# Mutating an antibody Fv against a VOC domain-containing protein

Target, a VOC domain-containing protein: MKIPVKRLDHVQICIPFGAEDEARAFYTDLLGFMEIEKPDSLKANGGLWYQVGDIELHIGVEDRDGYNSKSHPAFEVENIDEVRRYLEENGVPTKDEKPIPGVKRFSFRDPFHNRIEFLSKS

Starting Fv, numbered sequentially along each chain: VH: QITLKESGPTLVKPTQTLTLTCTVSGFEVKDYVVNWIRQPPGKALEWLGVITIVGTKFYNAAFMSRLTITKDNSKNQVVLTMNNMDPVDTATYYCARLGSIKGHIMIDYWGQGTLVTVSS VL: DIQMTQSPSSLSASVGDRVTITCKASQDIGRFYAWYQQKPGKAPKLLIYDENNRFTGVPDRFSGSGYGTDFTFTISSLQPEDIATYFCQQAFFIPYTFGQGTKLEIK

Backbone model:
């Protein structure tokens, strides 16, 4: 059987328990992502949900210490050079990634060391 | 001339709240990230937290429960509030600007610092 | 938190000497670090950021090198006014952390 996938619906990254306000400071206030309401049945689990373009980003909570992984979501953005300057001016270091023809891209880390990539395609 | 200047009390009793004001000149706090950093006597510098251009705050987890940073763009001021002071909090407190040059970030200009002594 | 370990803790040298101070990060921080000079009773001054970028007004006898975890700060010809404590700082991730410092004295 070939699994008939339609699209990516959501992706989850995680933060430590009780860190939702720090996550909002980064994802809502600095990045401008649109927070959406979790279903009532899941609110007791903690965490945050965001609408990001046509998918959802879910911020889960877990017992977590010393996280440092190369795992990451990547988001296509418009005006990537302006976005990069905005992040850097607000104190978010950005790292060049190995070049891909026809793609501008860079990565950064959230306050919990989750890696995030932004890219633009020509 | 870019300057930052810390002002506030120099002597605080244990359990009291410290409030320090950073007044800047030569730039506007609406355009730059400002850090608070302290240096206990004879020890390394300790980063306390920041307030960003858009007003977002990030704190060192070690101090987060007692720390508040705010700013007033119209007065060109950044304010540090630290609750429940203890003698181990005796330090010189600095405010400092985060610079960005051609994609590099660094702490480029520091205030002169103010020594805060916490004792009975 | 990223630890910055600096060596040596103190150093005595003569005017005109080449001085080298090293700093090691507990994890790969790439280019995101800086070097500061602090004279007694004074605020730190930025000297070098992101490898070998000298800040405004910093003399060319001050230089830096290194990428990843191991970093070197050099004064090519020590001057009397260079008596200070020098320390590194990582700017890769919050909380920003600082080396414990190297106290530099003239013989």
């Amino acid at each position: 059987m070939k699994i008939p996938v339609k699209r990516l619906d959501h992706v989850q990254i995680c933060i430590p328990f009780g860190a939702e306000d720090e996550a909002r400071a980064f994802y809502t206030d600095l990045l401008g992502f649109m927070e959406i309401e979790k279903p009532d049945s899941l609110k007791a689990n903690g965490g945050l949900w965001y609408q990001v373009g046509d998918i959802e980003l879910h911020i889960g909570v877990e017992d977590r210490d010393g996280y440092n992984s190369k795992s990451h979501p990547a988001f296509e953005v418009e005006n990537i050079d302006e976005v990069r300057r905005y992040l850097e001016e607000n104190g978010v270091p950005t790292k060049d990634e190995k070049p891909i023809p026809g793609v501008k891209r860079f990565s950064f880390r959230d306050p919990f060391h989750n890696r995030i990539e932004f890219l633009s395609k020509s | 001339q870019i300057t930052l200047k810390e002002s506030g009390p120099t002597l605080v009793k244990p359990t009291q709240t410290l409030t320090l004001t950073c007044t800047v000149s030569g730039f506007e706090v609406k355009d730059y990230v400002v850090n608070w950093i302290r240096q206990p006597p004879g020890k390394a510098l300790e980063w306390l937290g920041v307030i960003t251009i858009v007003g977002t705050k990030f704190y060192n987890a070690a101090f987060m429960s007692r720390l508040t940073i705010t700013k007033d763009n119209s007065k060109n001021q950044v304010v540090l509030t630290m609750n429940n002071m203890d003698p181990v909090d005796t330090a010189t407190y600095y405010c400092a600007r985060l610079g960005s040059i051609k994609g590099h970030i660094m702490i480029d200009y520091w205030g002169q610092g103010t020594l805060v002594t916490v004792s009975s | 938190d990223i630890q910055m370990t600096q060596s040596p803790s103190s150093l005595s040298a003569s005017v005109g000497d080449r001085v080298t101070i090293t700093c090691k990060a507990s994890q790969d921080i790439g280019r995101f670090y800086a070097w500061y000079q602090q004279k007694p009773g004074k605020a730190p001054k930025l000297l070098i950021y992101d490898e070998n970028n000298r800040f405004t007004g910093v003399p060319d006898r001050f230089s830096g090198s290194g990428y990843g975890t191991d970093f070197t700060f050099t004064i090519s010809s020590l001057q009397p006014e260079d008596i200070a404590t020098y320390f590194c700082q990582q700017a890769f991730f919050i909380p920003y952390t600082f080396g414990q410092g190297t106290k530099l004295e003239i013989k």

All structures and binding changes here were computed by a predictive model, not measured.

## Step 1: heavy-chain K57A

Heavy-chain K57, in CDR-H2, only grazed target A25 before it was shortened to alanine. The K57A variant, modelled in complex with the target, was seemingly a stronger binder and became the incumbent.

A57 remained just as peripheral, although light-chain F92 gained a contact with target H113. The local contacts did not explain the improvement; a small residue may have suited the loop better.

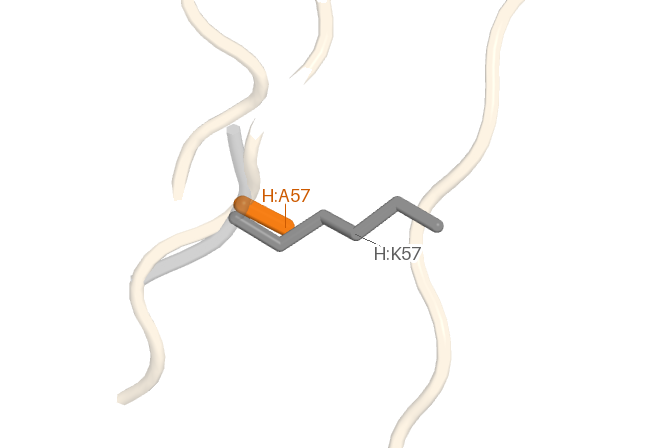
Heavy-chain K57A, with the old side chain gray and the new one orange; target residues, blue in other close-ups, are too distant to appear. Here and below, any dashes link polar atoms that lie close in one sampled model; only those that persist from model to model count as bonds in the text.

## Step 2: heavy-chain F58L and light-chain F93Y

Heavy-chain F58 lay against target A25, F26, L30 and P111, while light-chain F93, in CDR-L3, met target P111, F112 and H113. Relative to the incumbent, F58L with F93Y greatly weakened the predicted association, and both were discarded.

The variant could not be placed reliably on the target. Leucine may have underfilled a largely nonpolar patch, or the added hydroxyl may have fitted poorly; the pairing left this unresolved.

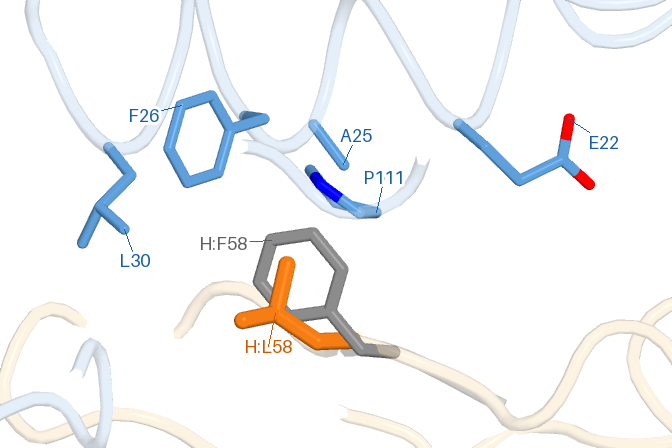
Heavy-chain F58L, with target E22, A25, F26, L30 and P111.

## Step 3: light-chain F92W

Light-chain F92, in CDR-L3, rested on target H113 and was enlarged to tryptophan. Predicted binding improved with F92W, which joined the incumbent.

W92 lay instead against target P93, K95 and R109. The broad indole probably offered more surface to the proline ring and the long basic side chains, whose charges can also interact favorably with an aromatic face.

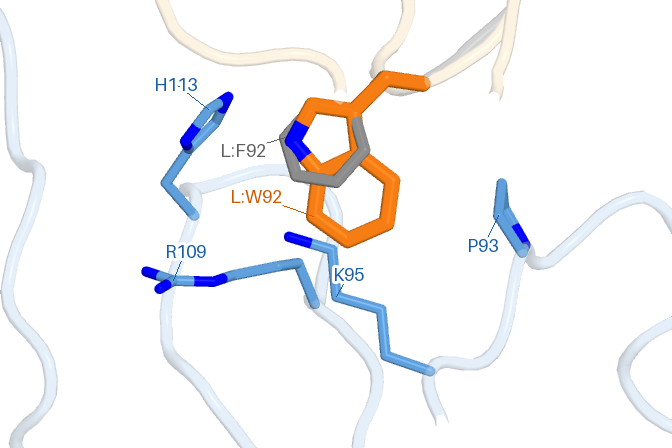
Light-chain F92W, with target P93, K95, R109 and H113.

## Step 4: heavy-chain V54L and S100H

Both mutations added bulk to the heavy chain, where V54 touched target L30 and Y86, and S100, in CDR-H3, touched target E89. With V54L and S100H, the computed affinity fell sharply, so the incumbent stood.

L54 kept target Y86 but lost L30, while H100 still met target E89. Either larger side chain may have crowded the target's helices, but neither was tested alone.

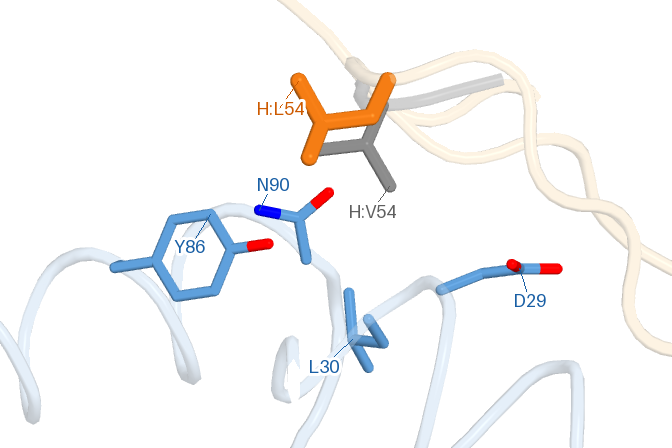
Heavy-chain V54L, with target D29, L30, Y86 and N90.

## Step 5: heavy-chain T56I

Heavy-chain T56, in CDR-H2, sat against target D29. Adding T56I was expected to make binding much weaker, and the mutation was dropped.

No dependable arrangement of the complex emerged. Isoleucine preserved threonine's branching but replaced its hydroxyl with a larger hydrocarbon group, plausibly a poor neighbor for a carboxylate that prefers water or polar partners.

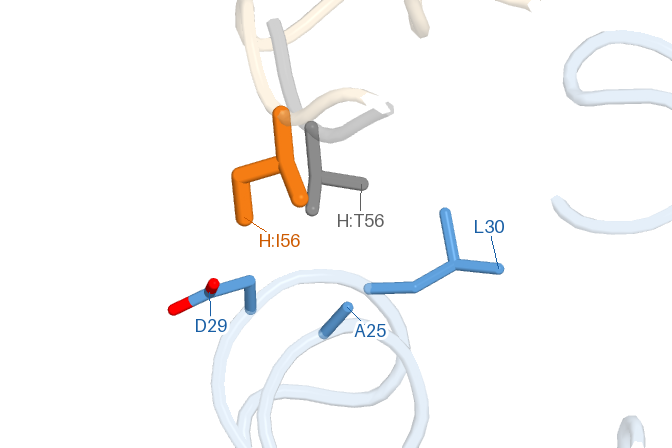
Heavy-chain T56I overlaid on the earlier design's pose, with target A25, D29 and L30.

## Step 6: heavy-chain A57M

Heavy-chain A57, in marginal contact with target A25, was lengthened to methionine. Modelled with the target, the A57M variant appeared to be a weaker binder, so alanine stayed.

M57 also merely brushed target A25. Alanine had now outperformed both a charged and an uncharged long side chain, suggesting that small size mattered here, though the contacts did not show why.

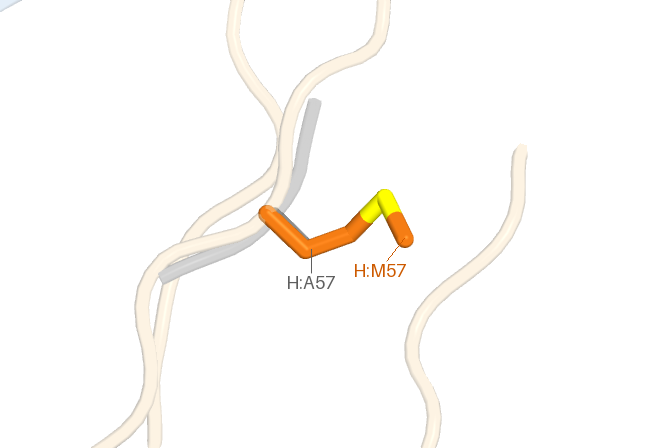
Heavy-chain A57M, with no target residue near enough to be drawn.

## Step 7: light-chain W92H

Histidine replaced light-chain W92, which had covered target P93, K95 and R109. Compared with the incumbent, W92H severely weakened the modelled association and was rejected.

The binding geometry was too uncertain to assign contacts. The smaller, more polar imidazole probably could not supply the broad, electron-rich face that suited these proline and basic side chains.

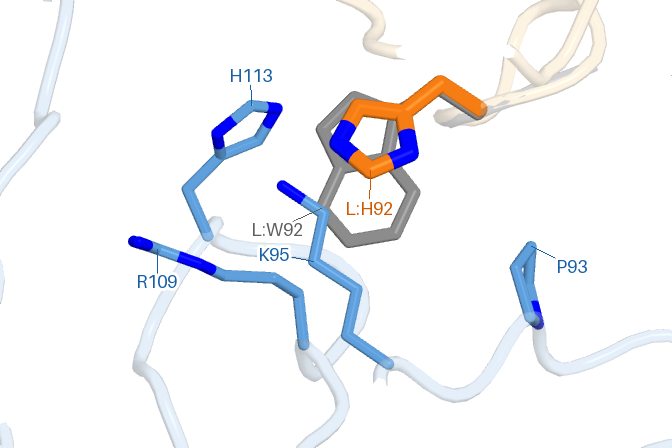
Light-chain W92H overlaid on the earlier design's pose, with target P93, K95, R109 and H113.

## Step 8: heavy-chain I105Y

Heavy-chain I105, in CDR-H3, contacted target E88, G91 and P93. Predicted binding roughly held with I105Y, and the incumbent kept isoleucine.

Y105 lay against target E88 and E89. Target N90 gained a contact with heavy-chain T52 and a backbone hydrogen bond with heavy-chain V54, and light-chain F93 reached target R109. Meanwhile, heavy-chain I53, V54 and S100 lost their packing against target N90, L30 and E89, respectively. Gains and losses apparently balanced.

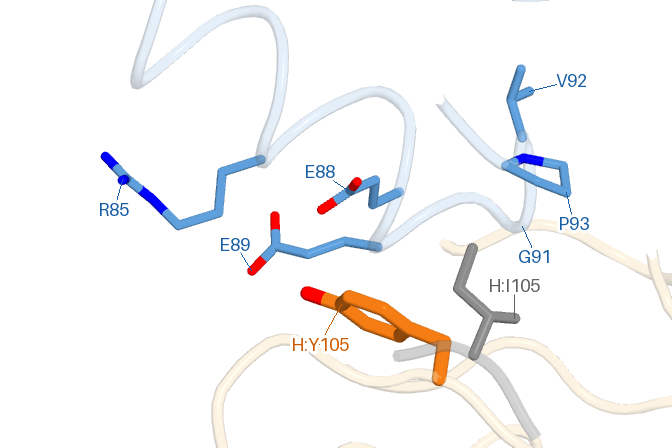
Heavy-chain I105Y, with target R85, E88, E89, G91, V92 and P93.

## Step 9: heavy-chain S100N and I105Y

This step changed heavy-chain S100, beside target E89, together with heavy-chain I105, against target E88, G91 and P93. With S100N and I105Y, the computed affinity stayed about where it was, and neither was kept.

N100 made no consistent target contact, while Y105 and the surrounding interface shifted as in step 8. Asparagine thus seemed to make little difference, at least alongside Y105.

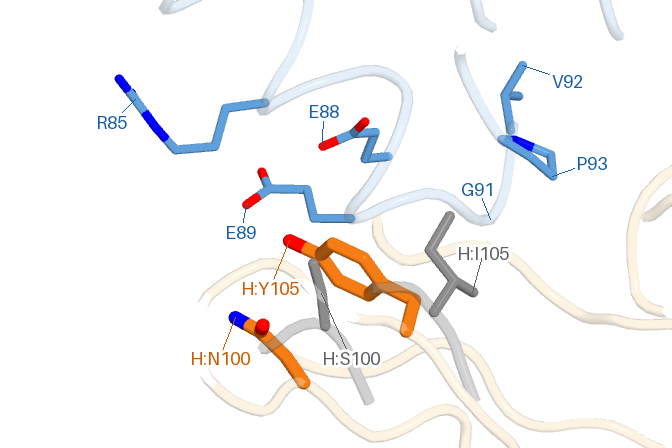
Heavy-chain I105Y and S100N, with target R85, E88, E89, G91, V92 and P93.

## Step 10: heavy-chain L98F and light-chain Y96F

Both original residues faced target G91: heavy-chain L98 skimmed it, and light-chain Y96 hydrogen-bonded to its backbone. Adding L98F and Y96F was predicted to make binding weaker, leaving the incumbent unchanged.

F98 pressed more closely on target G91, whereas F96, lacking a hydroxyl, lost the bond and hardly reached it. The cost could have come from the missing polar group, the extra bulk in CDR-H3, or both.

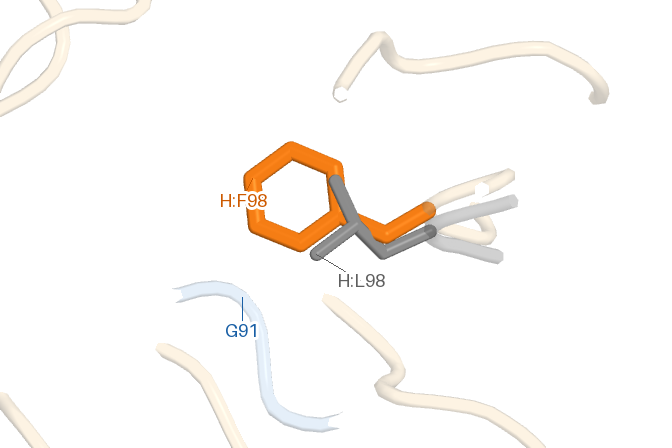
Heavy-chain L98F, with target G91.

## Step 11: light-chain W92E

Light-chain W92, lying across target P93, K95 and R109, was changed to glutamate. In the model, the W92E variant seemed a far weaker binder and was set aside.

No trustworthy complex was obtained. Although glutamate could in principle pair with lysine or arginine, opposite charge apparently did not compensate for losing the large aromatic surface.

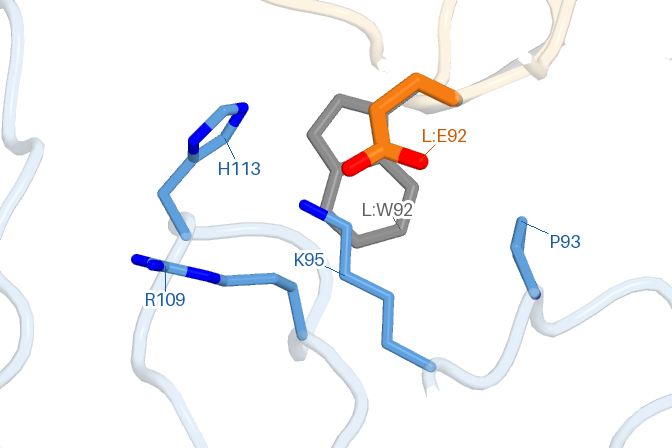
Light-chain W92E overlaid on the earlier design's pose, with target P93, K95, R109 and H113.

## Step 12: heavy-chain I105K

Lysine brought a positive charge to the site where heavy-chain I105 met target E88, G91 and P93. Relative to the incumbent, I105K greatly weakened the predicted association and was not retained.

The Fv's placement was uncertain. Since isoleucine and tyrosine were both tolerated, the site probably favored uncharged bulk, and partly burying a charge may have cost more than target E88 could repay.

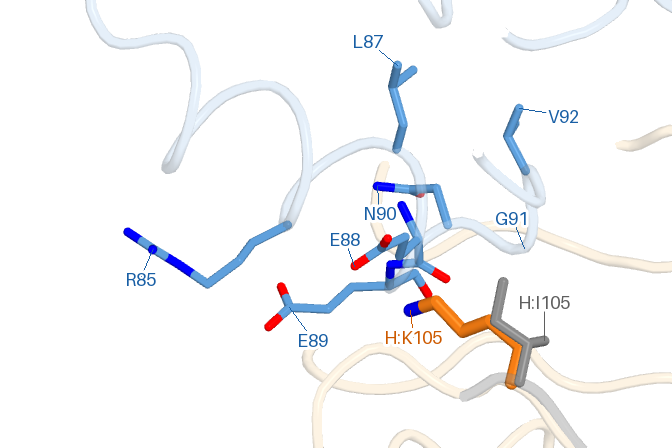
Heavy-chain I105K overlaid on the earlier design's pose, with target residues including R85, E88, E89 and G91.

## Step 13: light-chain G30Y and F93L

Light-chain G30, in CDR-L1, had no stable target contact, while light-chain F93 touched target P111, F112 and H113. Modelled binding improved with G30Y and F93L, and both entered the incumbent.

Y30 reached target K95, L93 settled against target R109 and H113, and light-chain I94 picked up target P111. Heavy-chain T52, I53 and V54 rearranged their contacts as in step 8, where there had been no net benefit. The new light-chain packing was therefore the likelier explanation, though neither mutation could be credited alone.

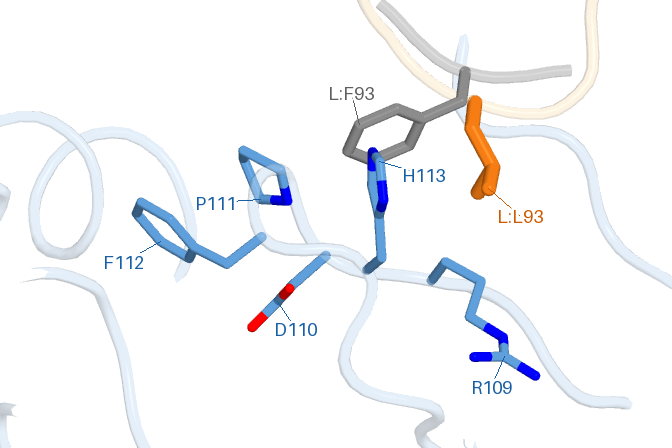
Light-chain F93L, with target R109, D110, P111, F112 and H113.

## Step 14: light-chain W92Y and Y96K

Light-chain W92 spanned target P93, K95 and R109, and light-chain Y96 hydrogen-bonded to the backbone of target G91. With W92Y and Y96K, the predicted affinity remained about the same, and the incumbent was retained.

Y92 kept only target R109 but added a hydrogen bond to it, while K96 found no lasting target partner. The new bond may have offset the losses. In this combination, at least, the bond to target G91 appeared dispensable.

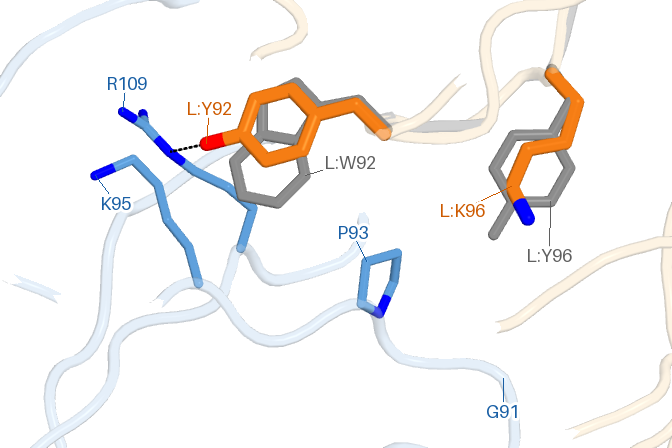
Light-chain W92Y and Y96K, with target G91, P93, K95 and R109.

## The design with heavy-chain K57A and light-chain G30Y, F92W and F93L

The best design came from step 13. Its interface was confidently modelled, and its predicted binding was far better than that of the starting Fv.

Final sequence: VH: QITLKESGPTLVKPTQTLTLTCTVSGFEVKDYVVNWIRQPPGKALEWLGVITIVGTAFYNAAFMSRLTITKDNSKNQVVLTMNNMDPVDTATYYCARLGSIKGHIMIDYWGQGTLVTVSS VL: DIQMTQSPSSLSASVGDRVTITCKASQDIYRFYAWYQQKPGKAPKLLIYDENNRFTGVPDRFSGSGYGTDFTFTISSLQPEDIATYFCQQAWLIPYTFGQGTKLEIK

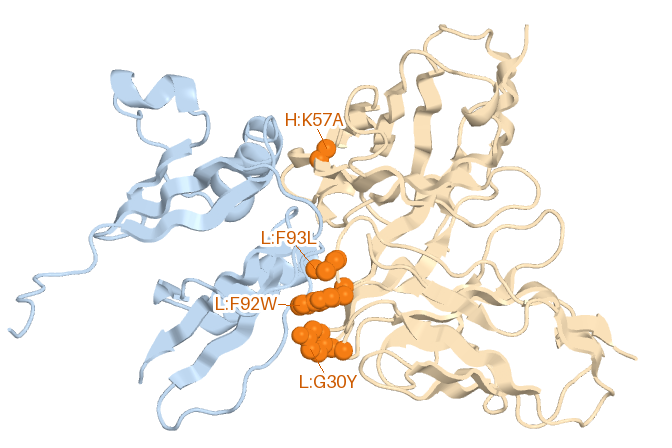
The whole final complex, with the target pale blue, the binder pale orange and the side chains changed from the start as orange spheres.

## What the predictions favored

On the light chain, the predictions favored a large aromatic residue at position 92, facing target P93, K95 and R109. Tryptophan served well, and tyrosine was tolerated alongside Y96K. Light-chain Y30 and F32 extended this aromatic cover, with Y30 favored jointly with L93 against target R109 and H113.

On the heavy chain, the favored design surrounded target N90 with V33, T52, I53 and V54, and placed F58 on target A25, F26, L30 and P111. The predictions preferred polar threonine at heavy-chain 56 beside target D29, a small residue at heavy-chain 57, and uncharged bulk at heavy-chain 105 near target E88.

They disfavored histidine or glutamate at light-chain 92, as well as heavy-chain T56I, I105K and long side chains at 57. Three pairs also fared poorly, with the responsible partner unknown: heavy-chain F58L with light-chain F93Y, heavy-chain V54L with S100H, and heavy-chain L98F with light-chain Y96F.